Student: The target is a Vibrio acyltransferase, possibly just one domain of it: MKNVSFGSEPHLIEIRDEVTISFNVSFITHDGATWVFRDLYPNVTKFSPILVKKRAFIGANSTILPGVSIGERSIVAAGSVVTRDIPDQEVWGGVPARKIMTFENYLDKLGLEAYE

The starting nanobody, numbered sequentially along its chain: QVQLQESGGGLVQPGGSLTLSCAASGYTSSILSMGWFRQAPGKENEGVAAILIPFDVTTYADSVKGRFTISRDNAKDTVYLRMNSLKPEDTAIYYCASSDELTWRRRGFDYWGQGTQVTVSS

Structure prediction before any mutation:
């Protein structure tokens, strides 16, 4: 069971072809913290769409914040909070997520080692 | 749980070809990588080929590059190992393995098939 949450505005989330989303991923299309100010600033809650491009991978326990686009063949490392756009073919991680390396460098570091 | 079943092993002459198949069943939506490993008598288990499924990216051991090809049927939970130009040193039990992680390191593979024997001999 992957437990993926699209929240209350799922129509604002576009997931393109061949995207892989792991367990416990949440997409957030508005900032709920602004709710406390709605009496003073009735338009303070903003809704911003999320775009996940072709063949992106979103690691387990990650949160994607409003207005973020995630690039083609990019990786969101497990446990990340993505607050900014992720370019194509990059690996990002952390809270808040930052660039760790390129997709090509990620592949180079995996290696196939035969012995054990 | 994931179950893996290999097929296609057998006896073949040097220079010949075989194609191995590995069918995955069970909770296959969790699989992020699949690979082929082999073990010859008296030798360590070694990786042969693997694929990162979300990206369709493959890797090979140096000893098989140019001769072996790993591929996947997108409509089925099946991977293949096409082996060409077989040599006596390719004789081994070939195991299919899968991982729920983006890895092709042997220690990251949690599910293993029972193995299929490939023998390259005159």
């Amino acid at each position: 069971m992957k437990n993926v949450s699209f929240g209350s505005e799922p129509h604002l989330i576009e997931i393109r072809d061949e995207v892989t989303i792991s367990f416990n991923v949440s997409f957030i299309t508005h900032d709920g913290a602004t709710w406390v100010f709605r009496d003073l600033y009735p338009n303070v809650t903003k809704f911003s769409p999320i775009l996940v491009k072709k063949r992106a991978f979103i690691g387990a326990n990650s949160t994607i914040l409003p207005g973020v686009s995630i690039g083609e063949r990019s990786i969101v490392a497990a446990g990340s909070v993505v607050t900014r756009d992720i370019p194509d073919q990059e690996v990002w991680g952390g809270v808040p997520a930052r660039k760790i390396m390129t997709f090509e460098n990620y592949l180079d570091k995996l290696g196939l080692e035969a012995y054990e | 749980q994931v179950q893996l079943q290999e097929s296609g092993g057998g006896l073949v002459q040097p220079g010949g070809s075989l194609t191995l198949s590995c069918a995955a069943s069970g909770y296959t939506s969790s699989i992020l990588s699949m690979g082929w490993f082999r073990q010859a008598p008296g030798k360590e288990n070694e990786g042969v080929a693997a694929i990162l499924i979300p990206f369709d990216v493959t890797t090979y051991a140096d000893s098989v590059k140019g001769r072996f090809t790993i591929s996947r049927d997108n409509a089925k939970d099946t991977v293949y190992l096409r082996m060409n130009s077989l040599k006596p040193e390719d004789t081994a039990i070939y195991y299919c393995a899968s991982s729920d992680e983006l890895t092709w390191r042997r220690r990251g593979f949690d599910y293993w098939g029972q193995g299929t024997q490939v023998t390259v001999s005159s």

Tutor: All structures and outcomes here are computed predictions, untested by experiment.

Student: The binder's P54, in CDR2, rests on target T20 and F57. Its L102, in CDR3, meets F57 too and hydrogen-bonds through its backbone to target Y106. Do P54I and L102F leave binding intact?

Tutor: No, predicted binding is badly impaired, with no reliable pose. Losing proline's rigidity or crowding F57 could be responsible.

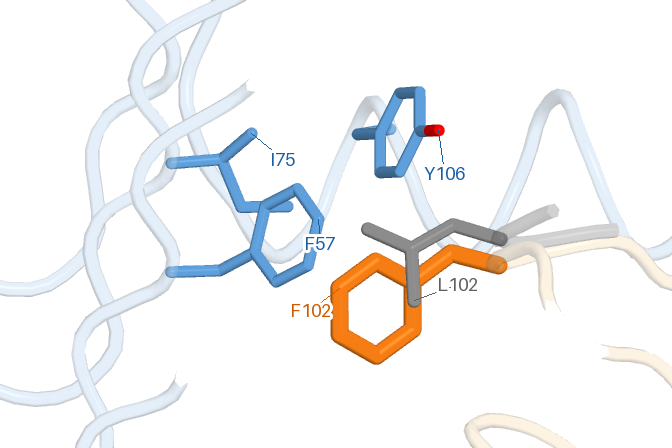
L102F near target F57, I75 and Y106, with the old side chain gray, the new one orange and the target blue. The close-ups each come from a single predicted structure, whose polar contacts are dashed; a bond that most other predictions lack is treated as absent in the text.

Student: The binder's L52 grazes target L107 and L110, and its R106 grazes target E113 and E116. Should I worry about L52M with R106K?

Tutor: Yes, binding is predicted to worsen sharply. No dependable pose emerges, and those faint contacts don't explain why.

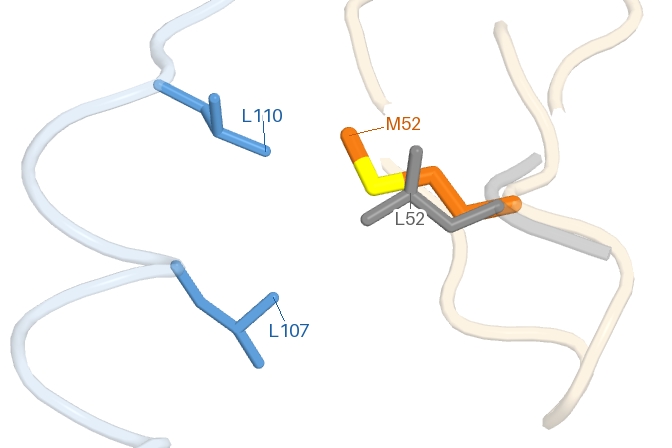
L52M overlaid on the earlier pose, near target L107 and L110.

Student: The binder's F55 lies against target F57, R73, I75 and F103, with backbone hydrogen bonds to target R55 and R73. How does F55Y with R106M compare with the incumbent, the best design so far?

Tutor: Predicted binding is far worse, and the placement is uncertain. A hydroxyl may suit that greasy patch poorly, or the lost charge may matter.

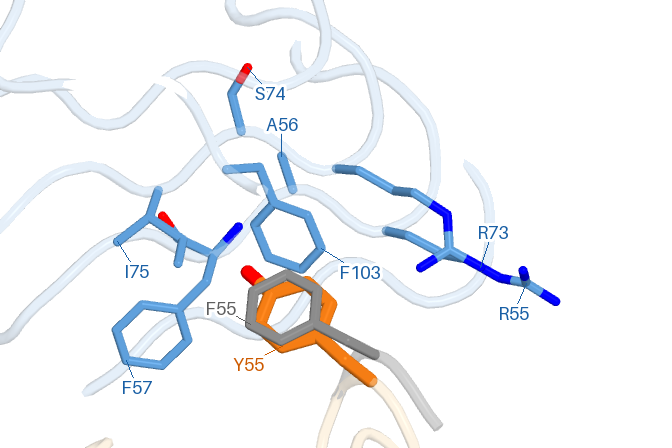
F55Y among target R55, F57, R73, I75 and F103.

Student: The binder's D56 just brushes target R55. Does D56Q with R106N hurt or help?

Tutor: It hurts greatly in the prediction, leaving no trustworthy pose. Both replacements remove a charge near an opposite one on the target, which may contribute.

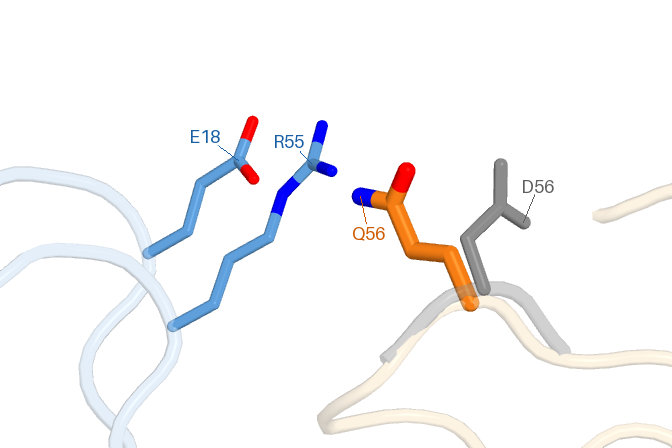
D56Q near target E18 and R55.

Student: The binder's S30, in CDR1, has no steady contact, and its R105 skims target K109, L110 and G111. Is S30Y with R105S better, worse or the same?

Tutor: Better, as modelled, so this becomes the incumbent. Y30 hydrogen-bonds to the backbone of target M1 and leans on K2, while S105 grazes target E113, A114 and E116. The gain could come from tyrosine's reach or from removing a positive charge near K109.

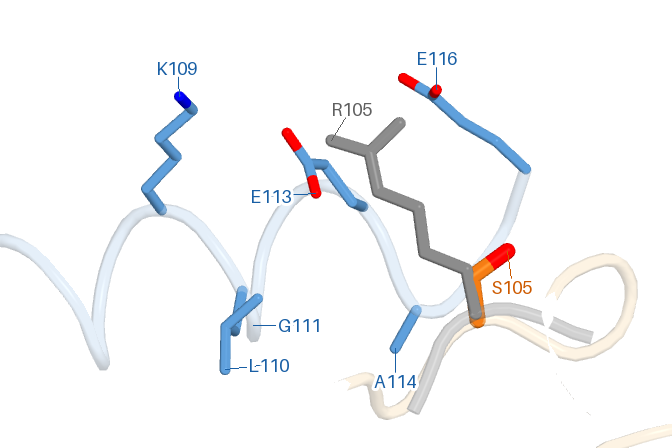
R105S near target K109, L110, G111, E113, A114 and E116.

Student: The binder's V57 sits against target L107, and its W104 against target L110 and G111. Does binding survive V57L with W104H?

Tutor: It is predicted to suffer severely, with no convincing pose. Histidine may be too polar for that helical surface, or leucine the wrong shape.

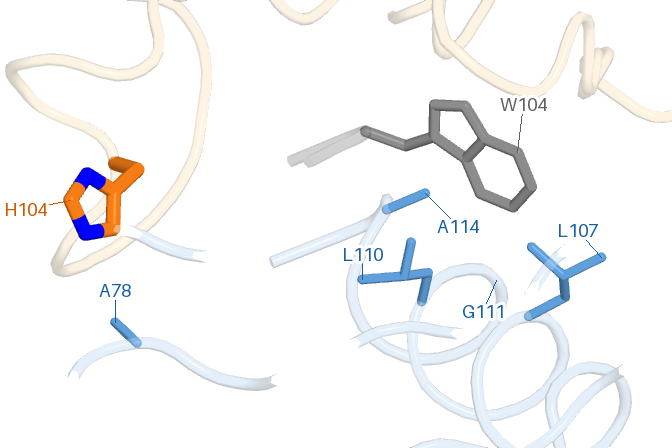
W104H overlaid on the earlier pose, near target L107, L110 and G111.

Student: The binder's R107 has no steady contact in the incumbent. Might R107P, with V57R beside target L107, wreck binding?

Tutor: Yes, a steep decline is predicted, with no settled pose. Arginine brings charge to a hydrophobic contact, and proline may distort CDR3.

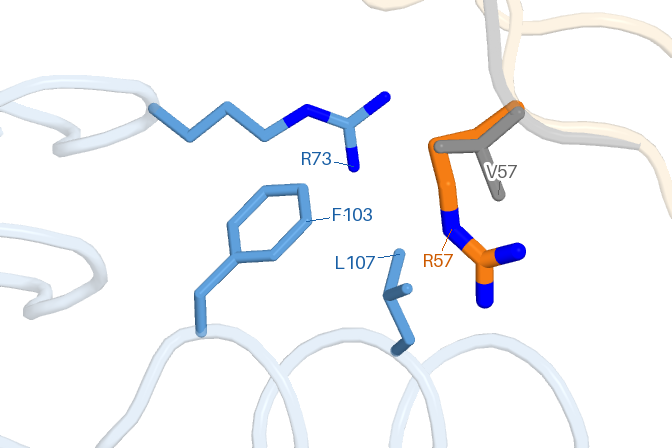
V57R overlaid on the earlier pose, near target R73, F103 and L107.

Student: Following F55W on the target's F57 patch and W104F beside target L110 and G111, how does the binder compare?

Tutor: It is predicted to bind better, and both replacements carry forward. W55 covers target F57, I75 and F103 and hydrogen-bonds to the backbone of target R55, though the R73 contacts go. F104 meets target L110 and A114, and the binder's L102 now nestles against target Y106. Each ring may fit its site better, but this design cannot separate them.

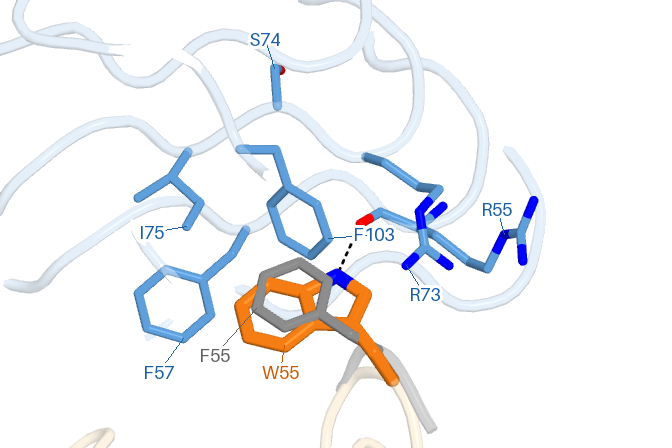
F55W among target R55, F57, R73, I75 and F103.

Student: The binder's L32 rests on target F57. Does L32F hurt or help?

Tutor: Neither, by prediction, so the incumbent stays. F32 keeps F57 and adds target T20 and S22. The binder's Y30 also reaches S22 but loses its hydrogen bond to target M1, so gains and losses may cancel.

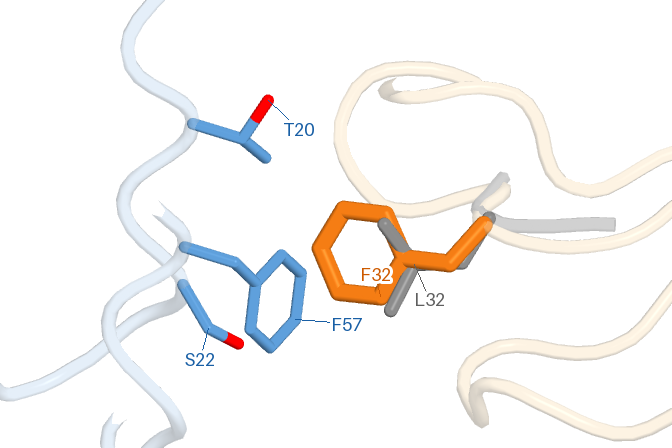
L32F near target T20, S22 and F57.

Student: The binder's L52 now lies against target L110, and its L102 against target F57 and Y106. Is L52D with L102H better, worse or the same?

Tutor: Far worse in the model, with no credible pose. Both put polar groups against hydrophobic surface, probably shedding water without finding compensating partners.

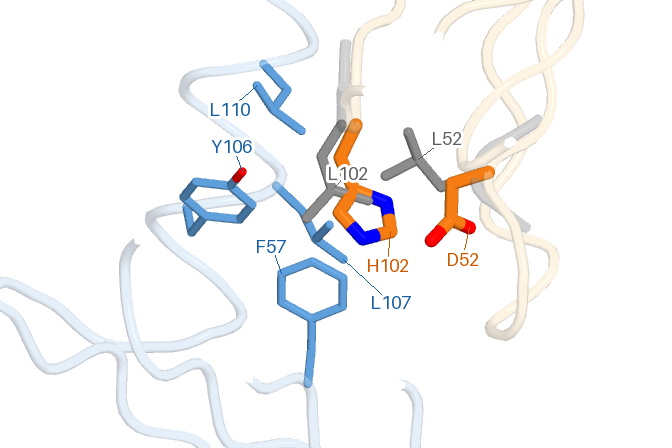
L102H and L52D overlaid on the earlier pose, near target F57, Y106, L107 and L110.

Student: Do L52N and V57Q, at the contacts with target L110 and L107, preserve binding?

Tutor: No, predicted binding falls steeply and the pose is unresolved. Even uncharged amides seem poor partners for these leucines, though either replacement could dominate.

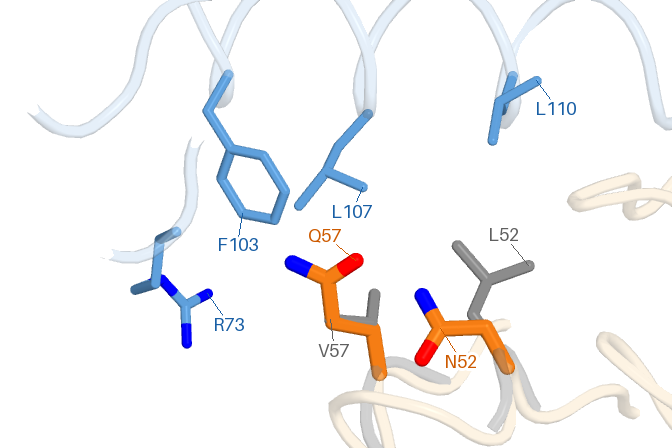
V57Q and L52N overlaid on the earlier pose, near target F103, L107 and L110.

Student: W55R changes the ring on target F57, I75 and F103, and V57I the contact with target L107. Should I worry?

Tutor: Yes, binding is expected to be much weaker, with no reliable placement. Arginine gives up aromatic packing and brings positive charge near target R55 and R73, a plausible cause, although isoleucine may contribute.

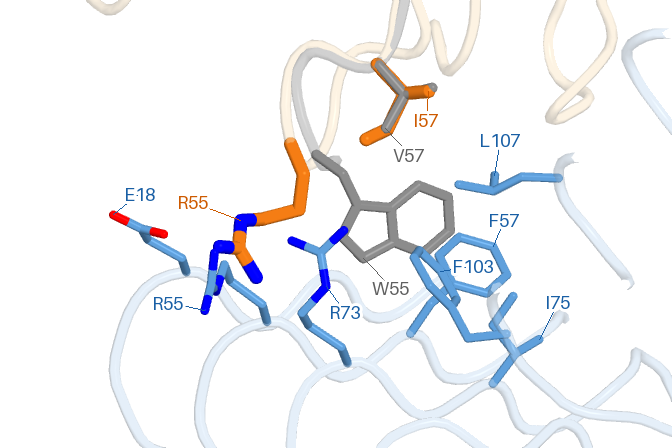
W55R and V57I overlaid on the earlier pose, near target R55, F57, R73, I75, F103 and L107.

Student: The binder's T59, in CDR2, has no steady contact in the incumbent. How does T59L compare?

Tutor: It is predicted to bind better and becomes the incumbent. L59 only brushes target G111 and A114, and the binder's F104 loses its packing on A114. Leucine may extend the hydrophobic face, but the contacts hardly explain the gain.

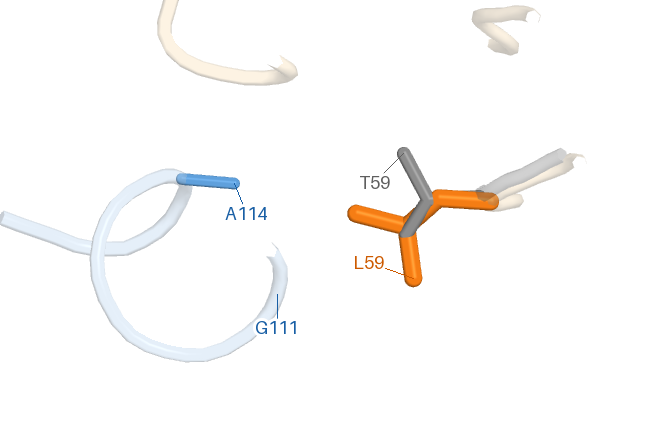
T59L near target G111 and A114.

Student: The binder's L32 and W55 both press on target F57. Does L32S with W55E hurt or help?

Tutor: It hurts badly in the prediction, and no firm pose remains. A small hydroxyl group and a carboxylate probably cannot replace the hydrophobic cover over F57.

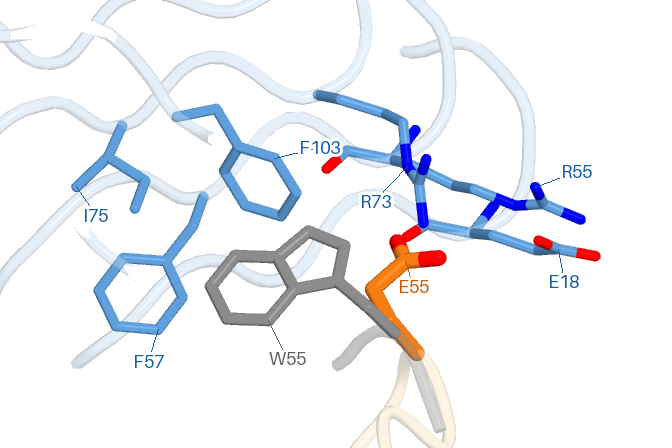
W55E overlaid on the earlier pose, near target R55, F57, I75 and F103.

Student: The binder's S29 skims target K2, and its L52 now only grazes target L107 and L110. Is S29Y with L52F better, worse or the same?

Tutor: Far worse, as computed, with the placement in doubt. Either ring might crowd its neighbors, but the contacts don't settle it.

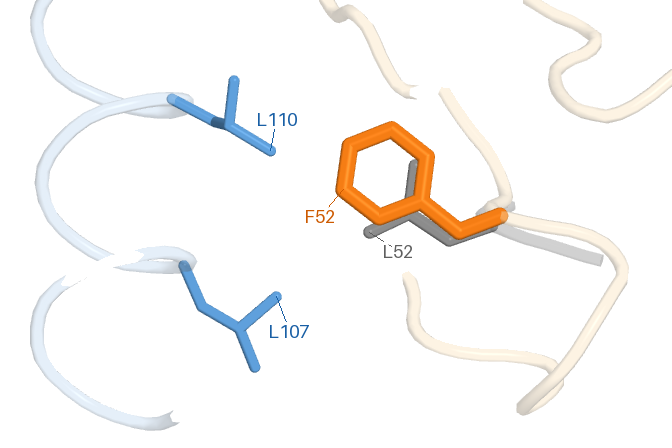
L52F near target L107 and L110.

Student: Does W55F alone, restoring the original ring against target F57, I75 and F103, leave binding intact?

Tutor: No, predicted binding is worse. F55 keeps those partners and makes backbone hydrogen bonds to target R55 and R73, while the binder's D56 gains a salt bridge to R55. Tryptophan is favored despite these additions, perhaps because its broader ring covers the patch more fully.

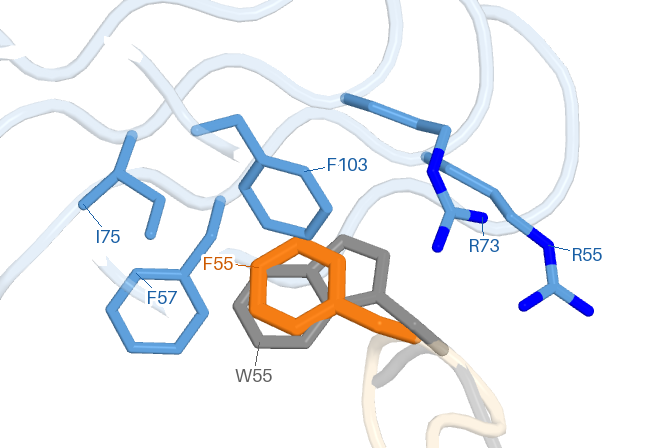
W55F among target R55, F57, R73, I75 and F103.

Student: The binder's L102 touches target F57 and Y106, and its F104 touches target L110. Could L102I with F104M wreck binding?

Tutor: Yes, a large drop is predicted. I102 keeps Y106 but loses F57, and M104 meets target A114 instead of L110. Both remain hydrophobic, so shape probably matters too.

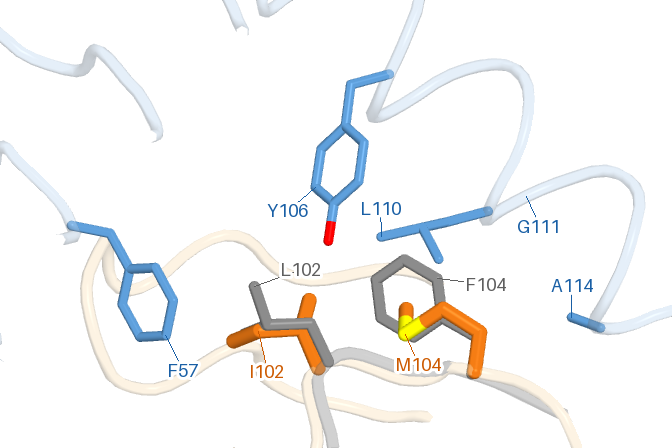
L102I and F104M near target F57, Y106, L110 and A114.

Student: Following L52V, at the light contact with target L107 and L110, and F104I, against L110, how does the binder compare?

Tutor: Predicted binding is far worse. V52 grazes only L110, while I104 packs against L110 and A114. The contacts explain little, though smaller, beta-branched side chains may fill the space less well.

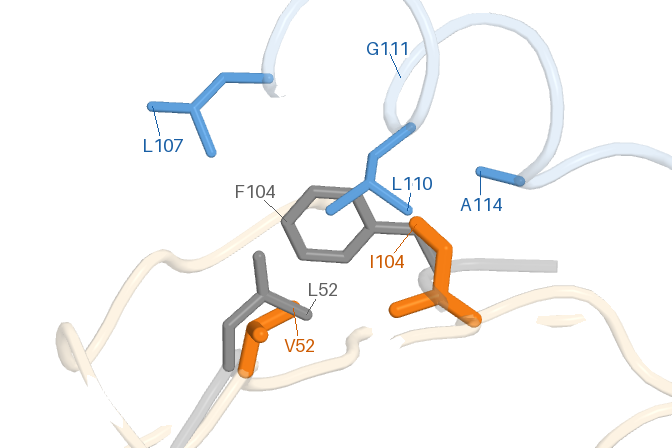
F104I and L52V near target L107, L110, G111 and A114.

Student: Which design is best overall?

Tutor: The one carrying S30Y, F55W, T59L, W104F and R105S, with a confident modelled interface and far better predicted binding than the start: QVQLQESGGGLVQPGGSLTLSCAASGYTSYILSMGWFRQAPGKENEGVAAILIPWDVTLYADSVKGRFTISRDNAKDTVYLRMNSLKPEDTAIYYCASSDELTFSRRGFDYWGQGTQVTVSS

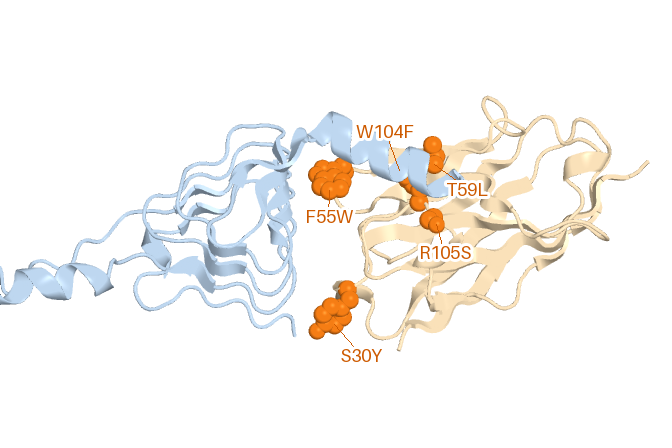
The final complex, with the target pale blue, the binder pale orange and side chains that differ from the start as orange spheres.

Student: What does this target want from a binder?

Tutor: The predictions favor hydrophobic cover over two areas. Around target F57, they favor the binder's W55, which also reaches I75 and F103, supported by P54, L102 and leucine or phenylalanine at 32. Along the target's helical Y106, L107 and L110, they favor the binder's L102, V57 and F104, with leucines nearby at 52 and 59. At the edges, the binder's Y30 hydrogen-bonds to target M1, and its R107 forms a salt bridge with target E116.

They disfavor polar or charged replacements on those hydrophobic areas. Even conservative changes at binder positions 52, 57 and 102 appear risky, as does replacing its R106, but all of these come paired with other replacements, so the individual effects remain uncertain.